# Reading a nanobody interface through its substitutions

The target was a three-helix bundle dimerization domain-containing protein from the Terrabacteria group; the sequence shown may be just one domain of it.

Target sequence: MTAESTASNHVLMPSSDEIRRLEELPDRLAQRFPAISTWTITTIVHEVHHGFDGRPVREFVPLLVERVAARQLVSAVR

Starting nanobody: QWQLVESGGGLVQAGGSLRLSCTASGFTVSDEIMAWYRQTAGNEREWVAFINDEGTIRYAKSVKGRFTISRDNAKNTVYLQMNSLKPEDTAVYYCATVELNEATLDSTLYWGQGTPVTVSS

The site was mostly helical. Hydrophobic target residues F52, V57, F60, L63, L64 and V68 lay among charged ones, including R55, E59, R67 and R71. Numbering is sequential along each chain, with no antibody scheme applied.

All structures and binding effects were computed rather than measured. Each variant was built on and compared with the incumbent, the best design so far.

## 1. L105→E

Weaker binding was computed for L105→E. This CDR3 leucine had rested against target G51, F52 and R55, and the variant could not be placed reliably. Any attraction between glutamate and R55 apparently failed to repay the loss of a hydrophobic side chain. The starting design remained the incumbent.

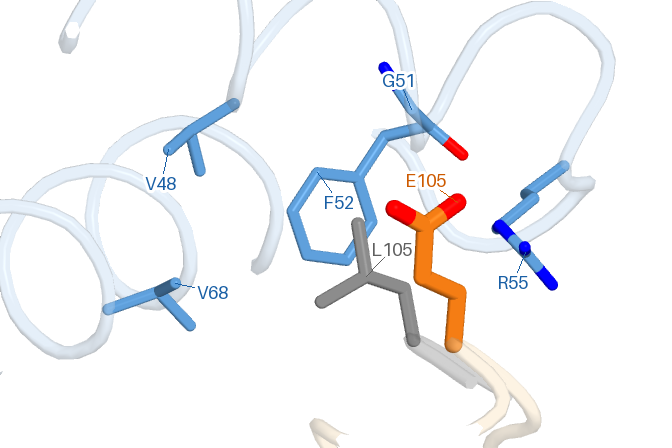
L105→E overlaid on the earlier pose, with the old side chain gray, the new one orange, and target residues including G51, F52 and R55 blue. Only one of the repeated predictions is pictured each time, with dashes for its possible hydrogen bonds; the text counts only contacts that most of the models share.

## 2. R58→K/L100→F

R58→K/L100→F yielded a tighter predicted binder, which became the incumbent. In CDR3, F100 kept leucine's contacts with target F52 and L64 and also reached V68. In CDR2, R58 had lacked a steady partner, whereas K58 lay against target R28 despite their like charges. Binder L109 also gained contact with target E59. Fuller hydrophobic packing by the ring is a plausible explanation, but neither substitution was tested alone.

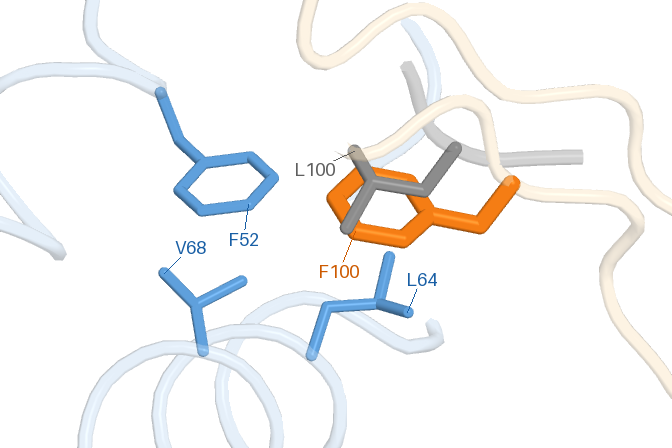
L100→F beside target F52, L64 and V68.

## 3. L109→F

L109→F seemed to diminish predicted affinity sharply and was dropped. This CDR3 leucine had touched target V57, E59 and F60, while the variant had no dependable pose. Both side chains are hydrophobic, so the ring's size or flat shape was probably at fault.

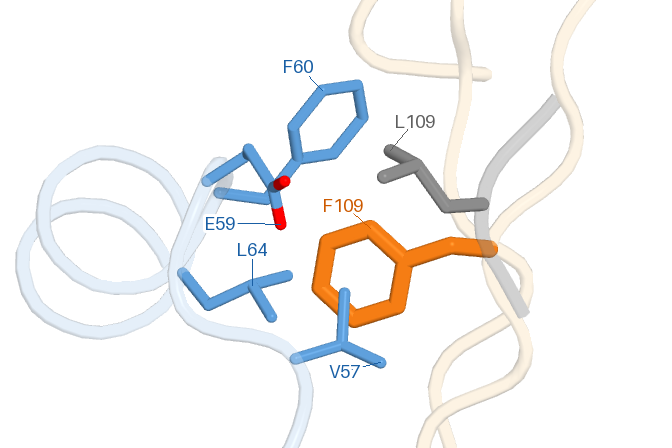
L109→F among target V57, E59, F60 and L64.

## 4. E102→Q/L105→A

With E102→Q/L105→A, engagement was predicted to be impaired, and the incumbent stood. In CDR3, E102 had formed salt bridges with target R67 and R71, and L105 had covered target G51, F52 and R55. The new contacts were uncertain. Glutamine removed a charge and alanine removed packing surface, so either could have contributed.

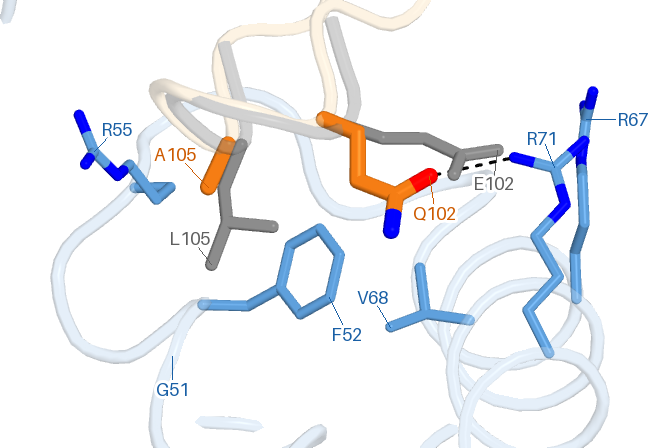
E102→Q/L105→A with target G51, F52, R55, R67 and R71.

## 5. A96→W

The sequence containing A96→W bound far more loosely in the model and was discarded. A96, at the base of CDR3, had sat against target F60. No trustworthy pose emerged with tryptophan, which likely overfilled a space suited to a methyl group.

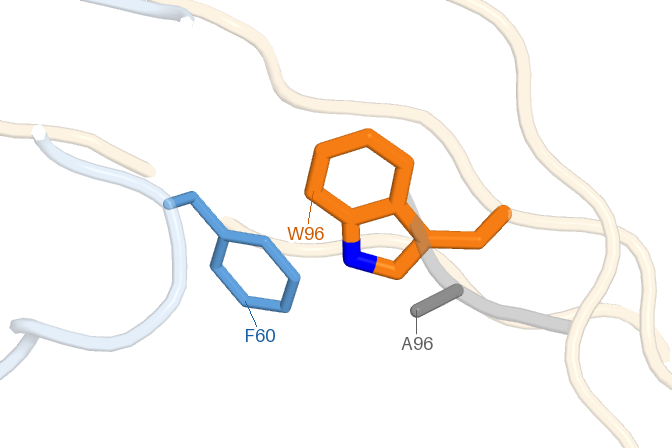
A96→W next to target F60.

## 6. K58→N

Essentially unaltered binding was computed for K58→N, so lysine stayed. Asparagine maintained this CDR2 position's contact with target R28 while removing the pairing of positive charges. That repulsion had apparently cost little.

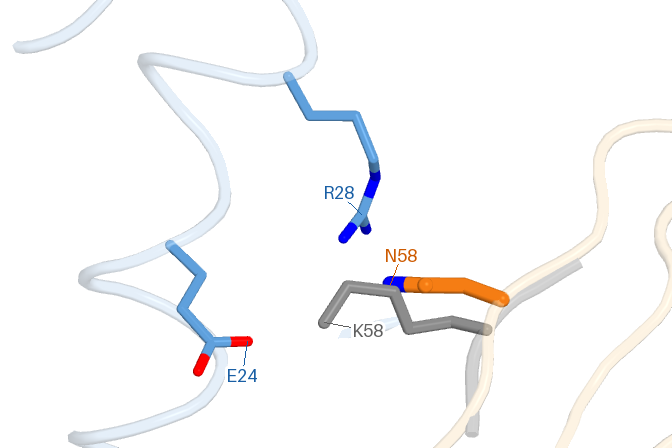
K58→N near target E24 and R28.

## 7. E54→Q

E54→Q yielded a binder predicted to be about equivalent to the incumbent and was not adopted. In CDR2, E54 had made a salt bridge with target R32, whereas glutamine found no steady partner. The bridge seemed dispensable, as ion pairs often are when water competes for them.

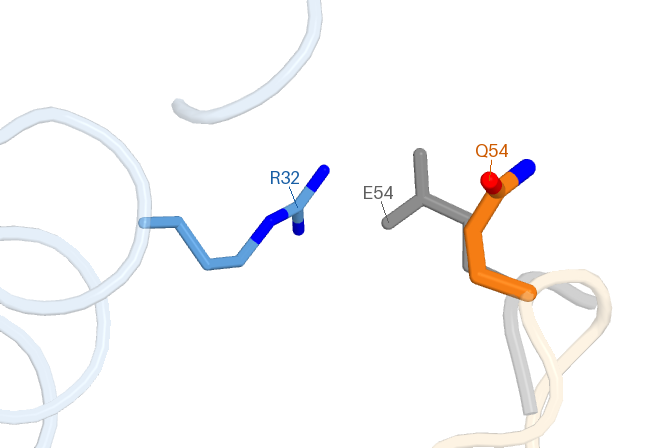
E54→Q near target R32.

## 8. E54→Y/V98→H

E54→Y/V98→H appeared to diminish modelled affinity greatly, and neither substitution was kept. E54 had paired with target R32, and V98 in CDR3 had packed against target F60 and L64. The variant's placement was unresolved. Since the salt bridge had seemed expendable, polar histidine against a hydrophobic patch was the likelier cause, although tyrosine's bulk could not be excluded.

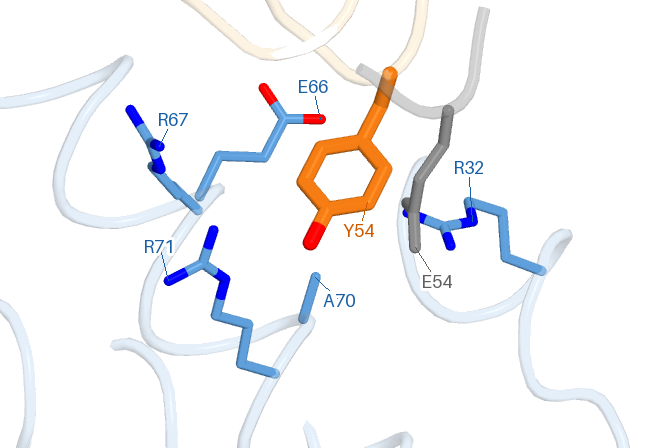
E54→Y with target R32, E66, R67, A70 and R71.

## 9. V98→L

When the binder took on V98→L, its predicted engagement was enhanced, making this variant the incumbent. Leucine met the same target residues, F60 and L64, but the pose shifted. Binder F50 gained contact with target F60, framework W47 moved from target R21 to E59, and framework Y37 hydrogen-bonded to the side chain of E59 instead of its backbone. Binder E54 lost its bridge to target R32. A slightly longer aliphatic side chain may have seated the whole interface better.

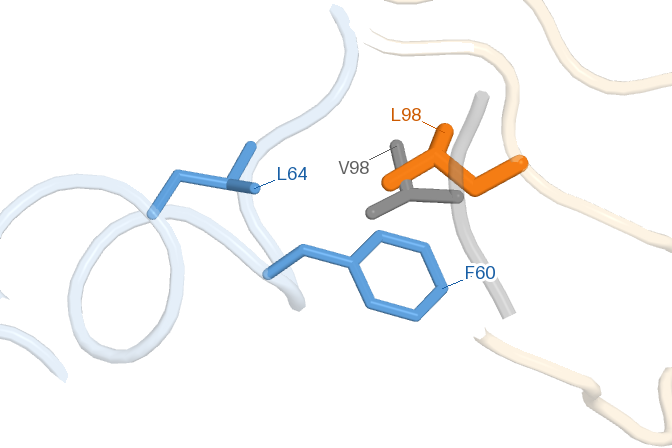
V98→L against target F60 and L64.

## 10. D53→Q/L98→W

The sequence containing D53→Q/L98→W was predicted to bind much more loosely and was set aside. D53 in CDR2 had formed a salt bridge with target R67, while L98 had contacted target F60 and L64. The variant gave no reliable pose. Lost charge pairing, crowding by tryptophan, or both could explain the decline.

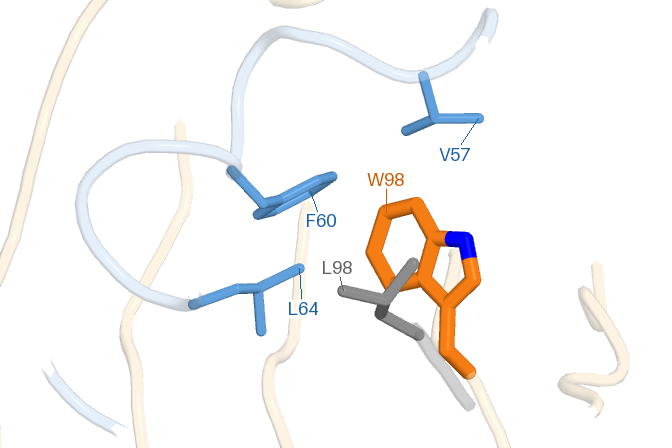
L98→W overlaid on the earlier pose, with target V57, F60 and L64.

## 11. I33→V/K58→Y

Much weaker binding was computed for I33→V/K58→Y, leaving the incumbent in place. I33 in CDR1 had leaned on target F60 and L63, and K58 by then lay against target R21. The new contacts could not be assigned. Valine may have left a gap, or tyrosine may have been too bulky where asparagine had been tolerated.

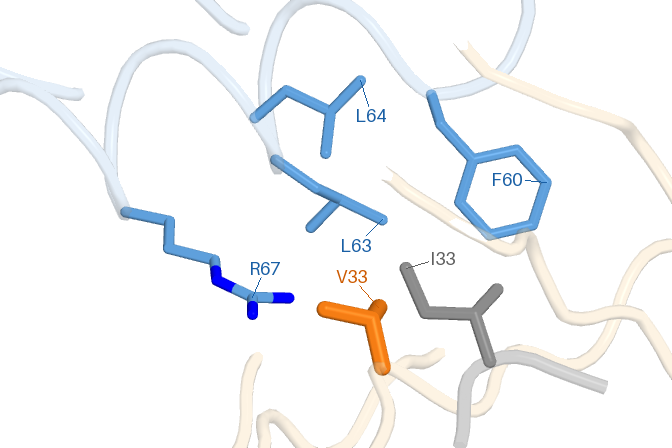
I33→V beside target F60, L63, L64 and R67.

## 12. F100→E

F100→E yielded a far looser predicted binder, so phenylalanine was retained. Its ring had extended from CDR3 across target F52, L64 and V68. The variant lacked a convincing pose, consistent with the cost of burying a carboxylate among nonpolar side chains.

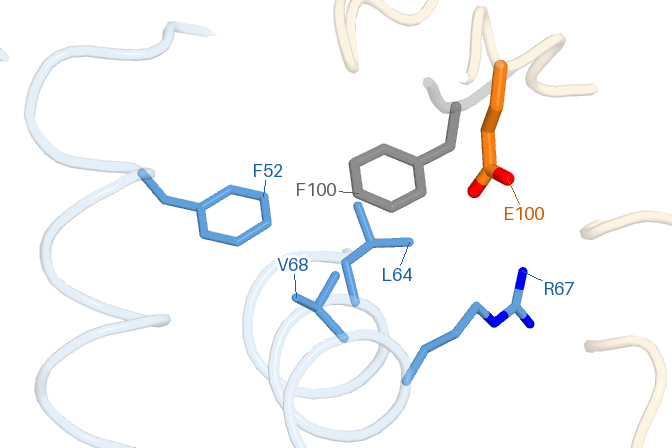
F100→E overlaid on the earlier pose, with target F52, L64, R67 and V68.

## 13. N52→S

N52→S seemed to enhance predicted affinity and was carried forward. Both asparagine and serine at this CDR2 position touched target L63, and elsewhere binder E102 gained packing against target R71. The smaller residue may have eased the fit, but the local contacts did not explain the gain.

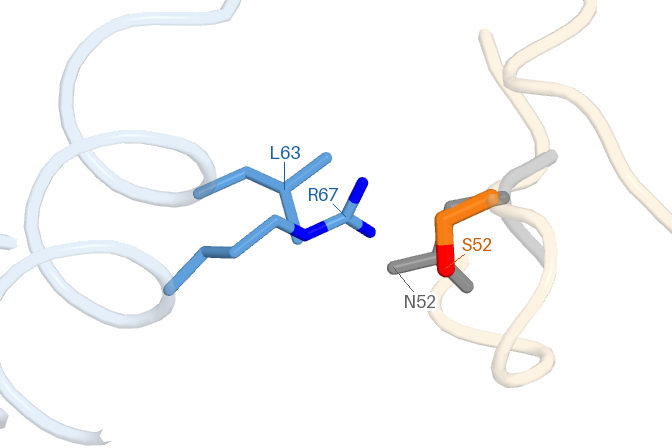
N52→S near target L63 and R67.

## 14. I33→K

With I33→K, engagement was expected to be severely impaired, and isoleucine stayed. It had packed from CDR1 onto target F60 and L63, whereas the lysine variant could not be positioned with confidence. That nonpolar surface probably offered nothing to offset a charge, and nearby target R67 may have repelled it.

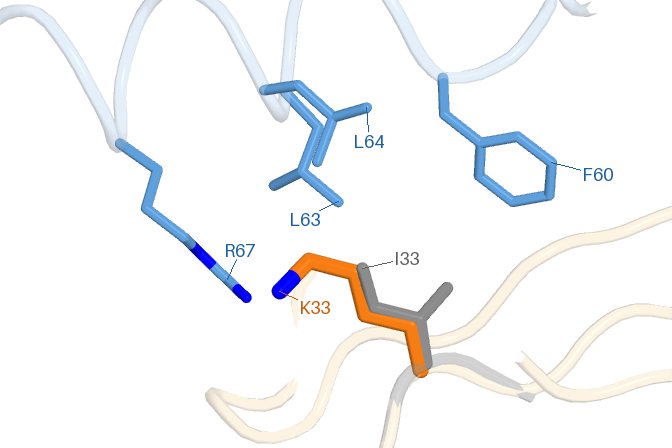
I33→K overlaid on the earlier pose, with target F60, L63, L64 and R67.

## 15. F50→V/D106→E

The sequence containing F50→V/D106→E bound far more loosely in the prediction and was rejected. In CDR2, V50 still reached target F60 and L63, and binder Y37 gained contact with F60. In CDR3, D106 had made a salt bridge with target R55, which the longer glutamate only grazed. Reduced hydrophobic surface and the lost bridge were both plausible causes.

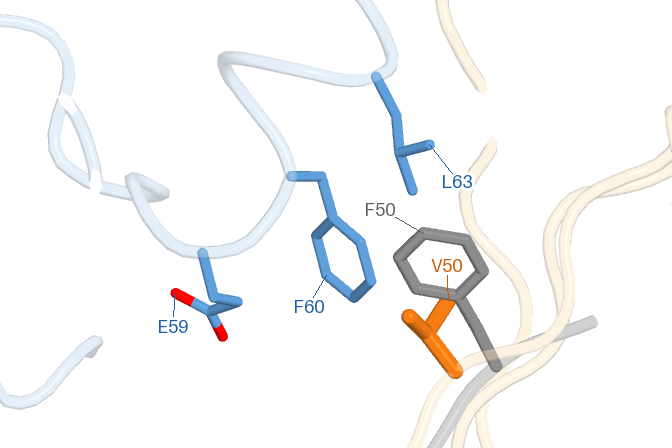
F50→V beside target E59, F60 and L63.

## 16. E54→D

Computed binding was about the same with E54→D, so the incumbent was kept. Glutamate and the shorter aspartate each only brushed target R67, suggesting that this CDR2 side chain contributed little.

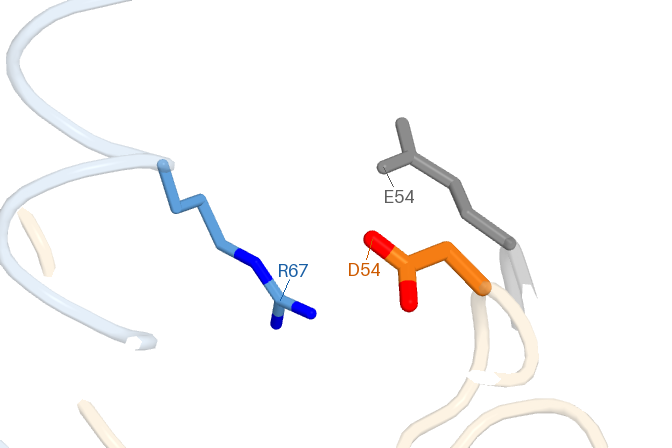
E54→D near target R67.

## 17. E102→K

E102→K yielded a looser binder in the model and was not retained. The CDR3 glutamate had packed against target V68 and R71 and formed a salt bridge with the latter. Lysine put a positive charge beside that arginine, presumably turning attraction into repulsion.

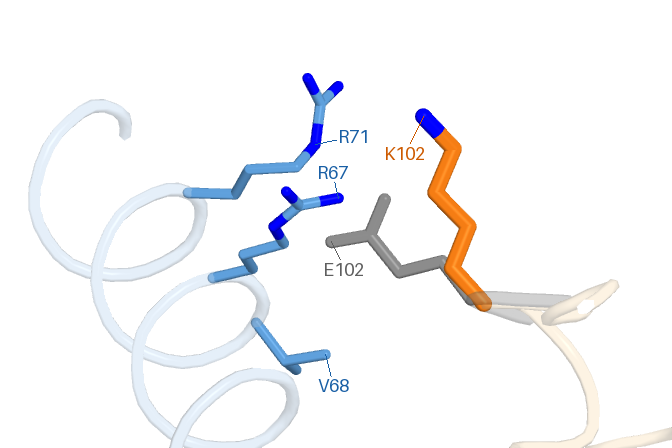
E102→K with target R67, V68 and R71.

## What this target wants from a binder

The best design carried N52→S/R58→K/V98→L/L100→F. It was predicted to bind far better than the start, with a confidently modelled interface.

Final nanobody: QWQLVESGGGLVQAGGSLRLSCTASGFTVSDEIMAWYRQTAGNEREWVAFISDEGTIKYAKSVKGRFTISRDNAKNTVYLQMNSLKPEDTAVYYCATLEFNEATLDSTLYWGQGTPVTVSS

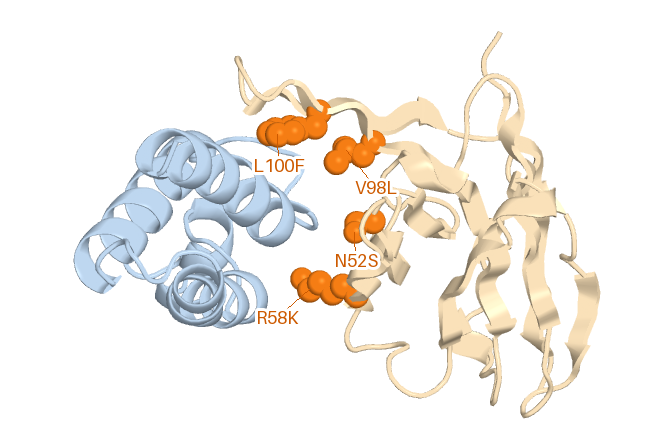
The final complex, with the target pale blue, the binder pale orange, and side chains that differ from the start as orange spheres.

The predictions favor a closely fitted hydrophobic core. On the binder, that means I33 and F50 against target F60 and L63, leucine at 98 against target F60 and L64, and phenylalanine at 100 across target F52, L64 and V68. They also favor leucines at binder positions 105 and 109, over target F52 and F60 respectively, and small residues at binder positions 52 and 96.

Around this core, the preferred design pairs acids with arginines: binder E102 with target R71, D106 with target R55, and D53 with target R67. Only E102 was tested alone, so the other two are less certain. Binder positions 54 and 58 tolerated modest polar replacements.

The predictions argue against charges on the hydrophobic patch, a positive residue facing target R71, and bulky rings at binder positions 96, 109 and probably 98. They favor nonpolar side chains sized to the space available, bordered by charges that complement the target's arginines.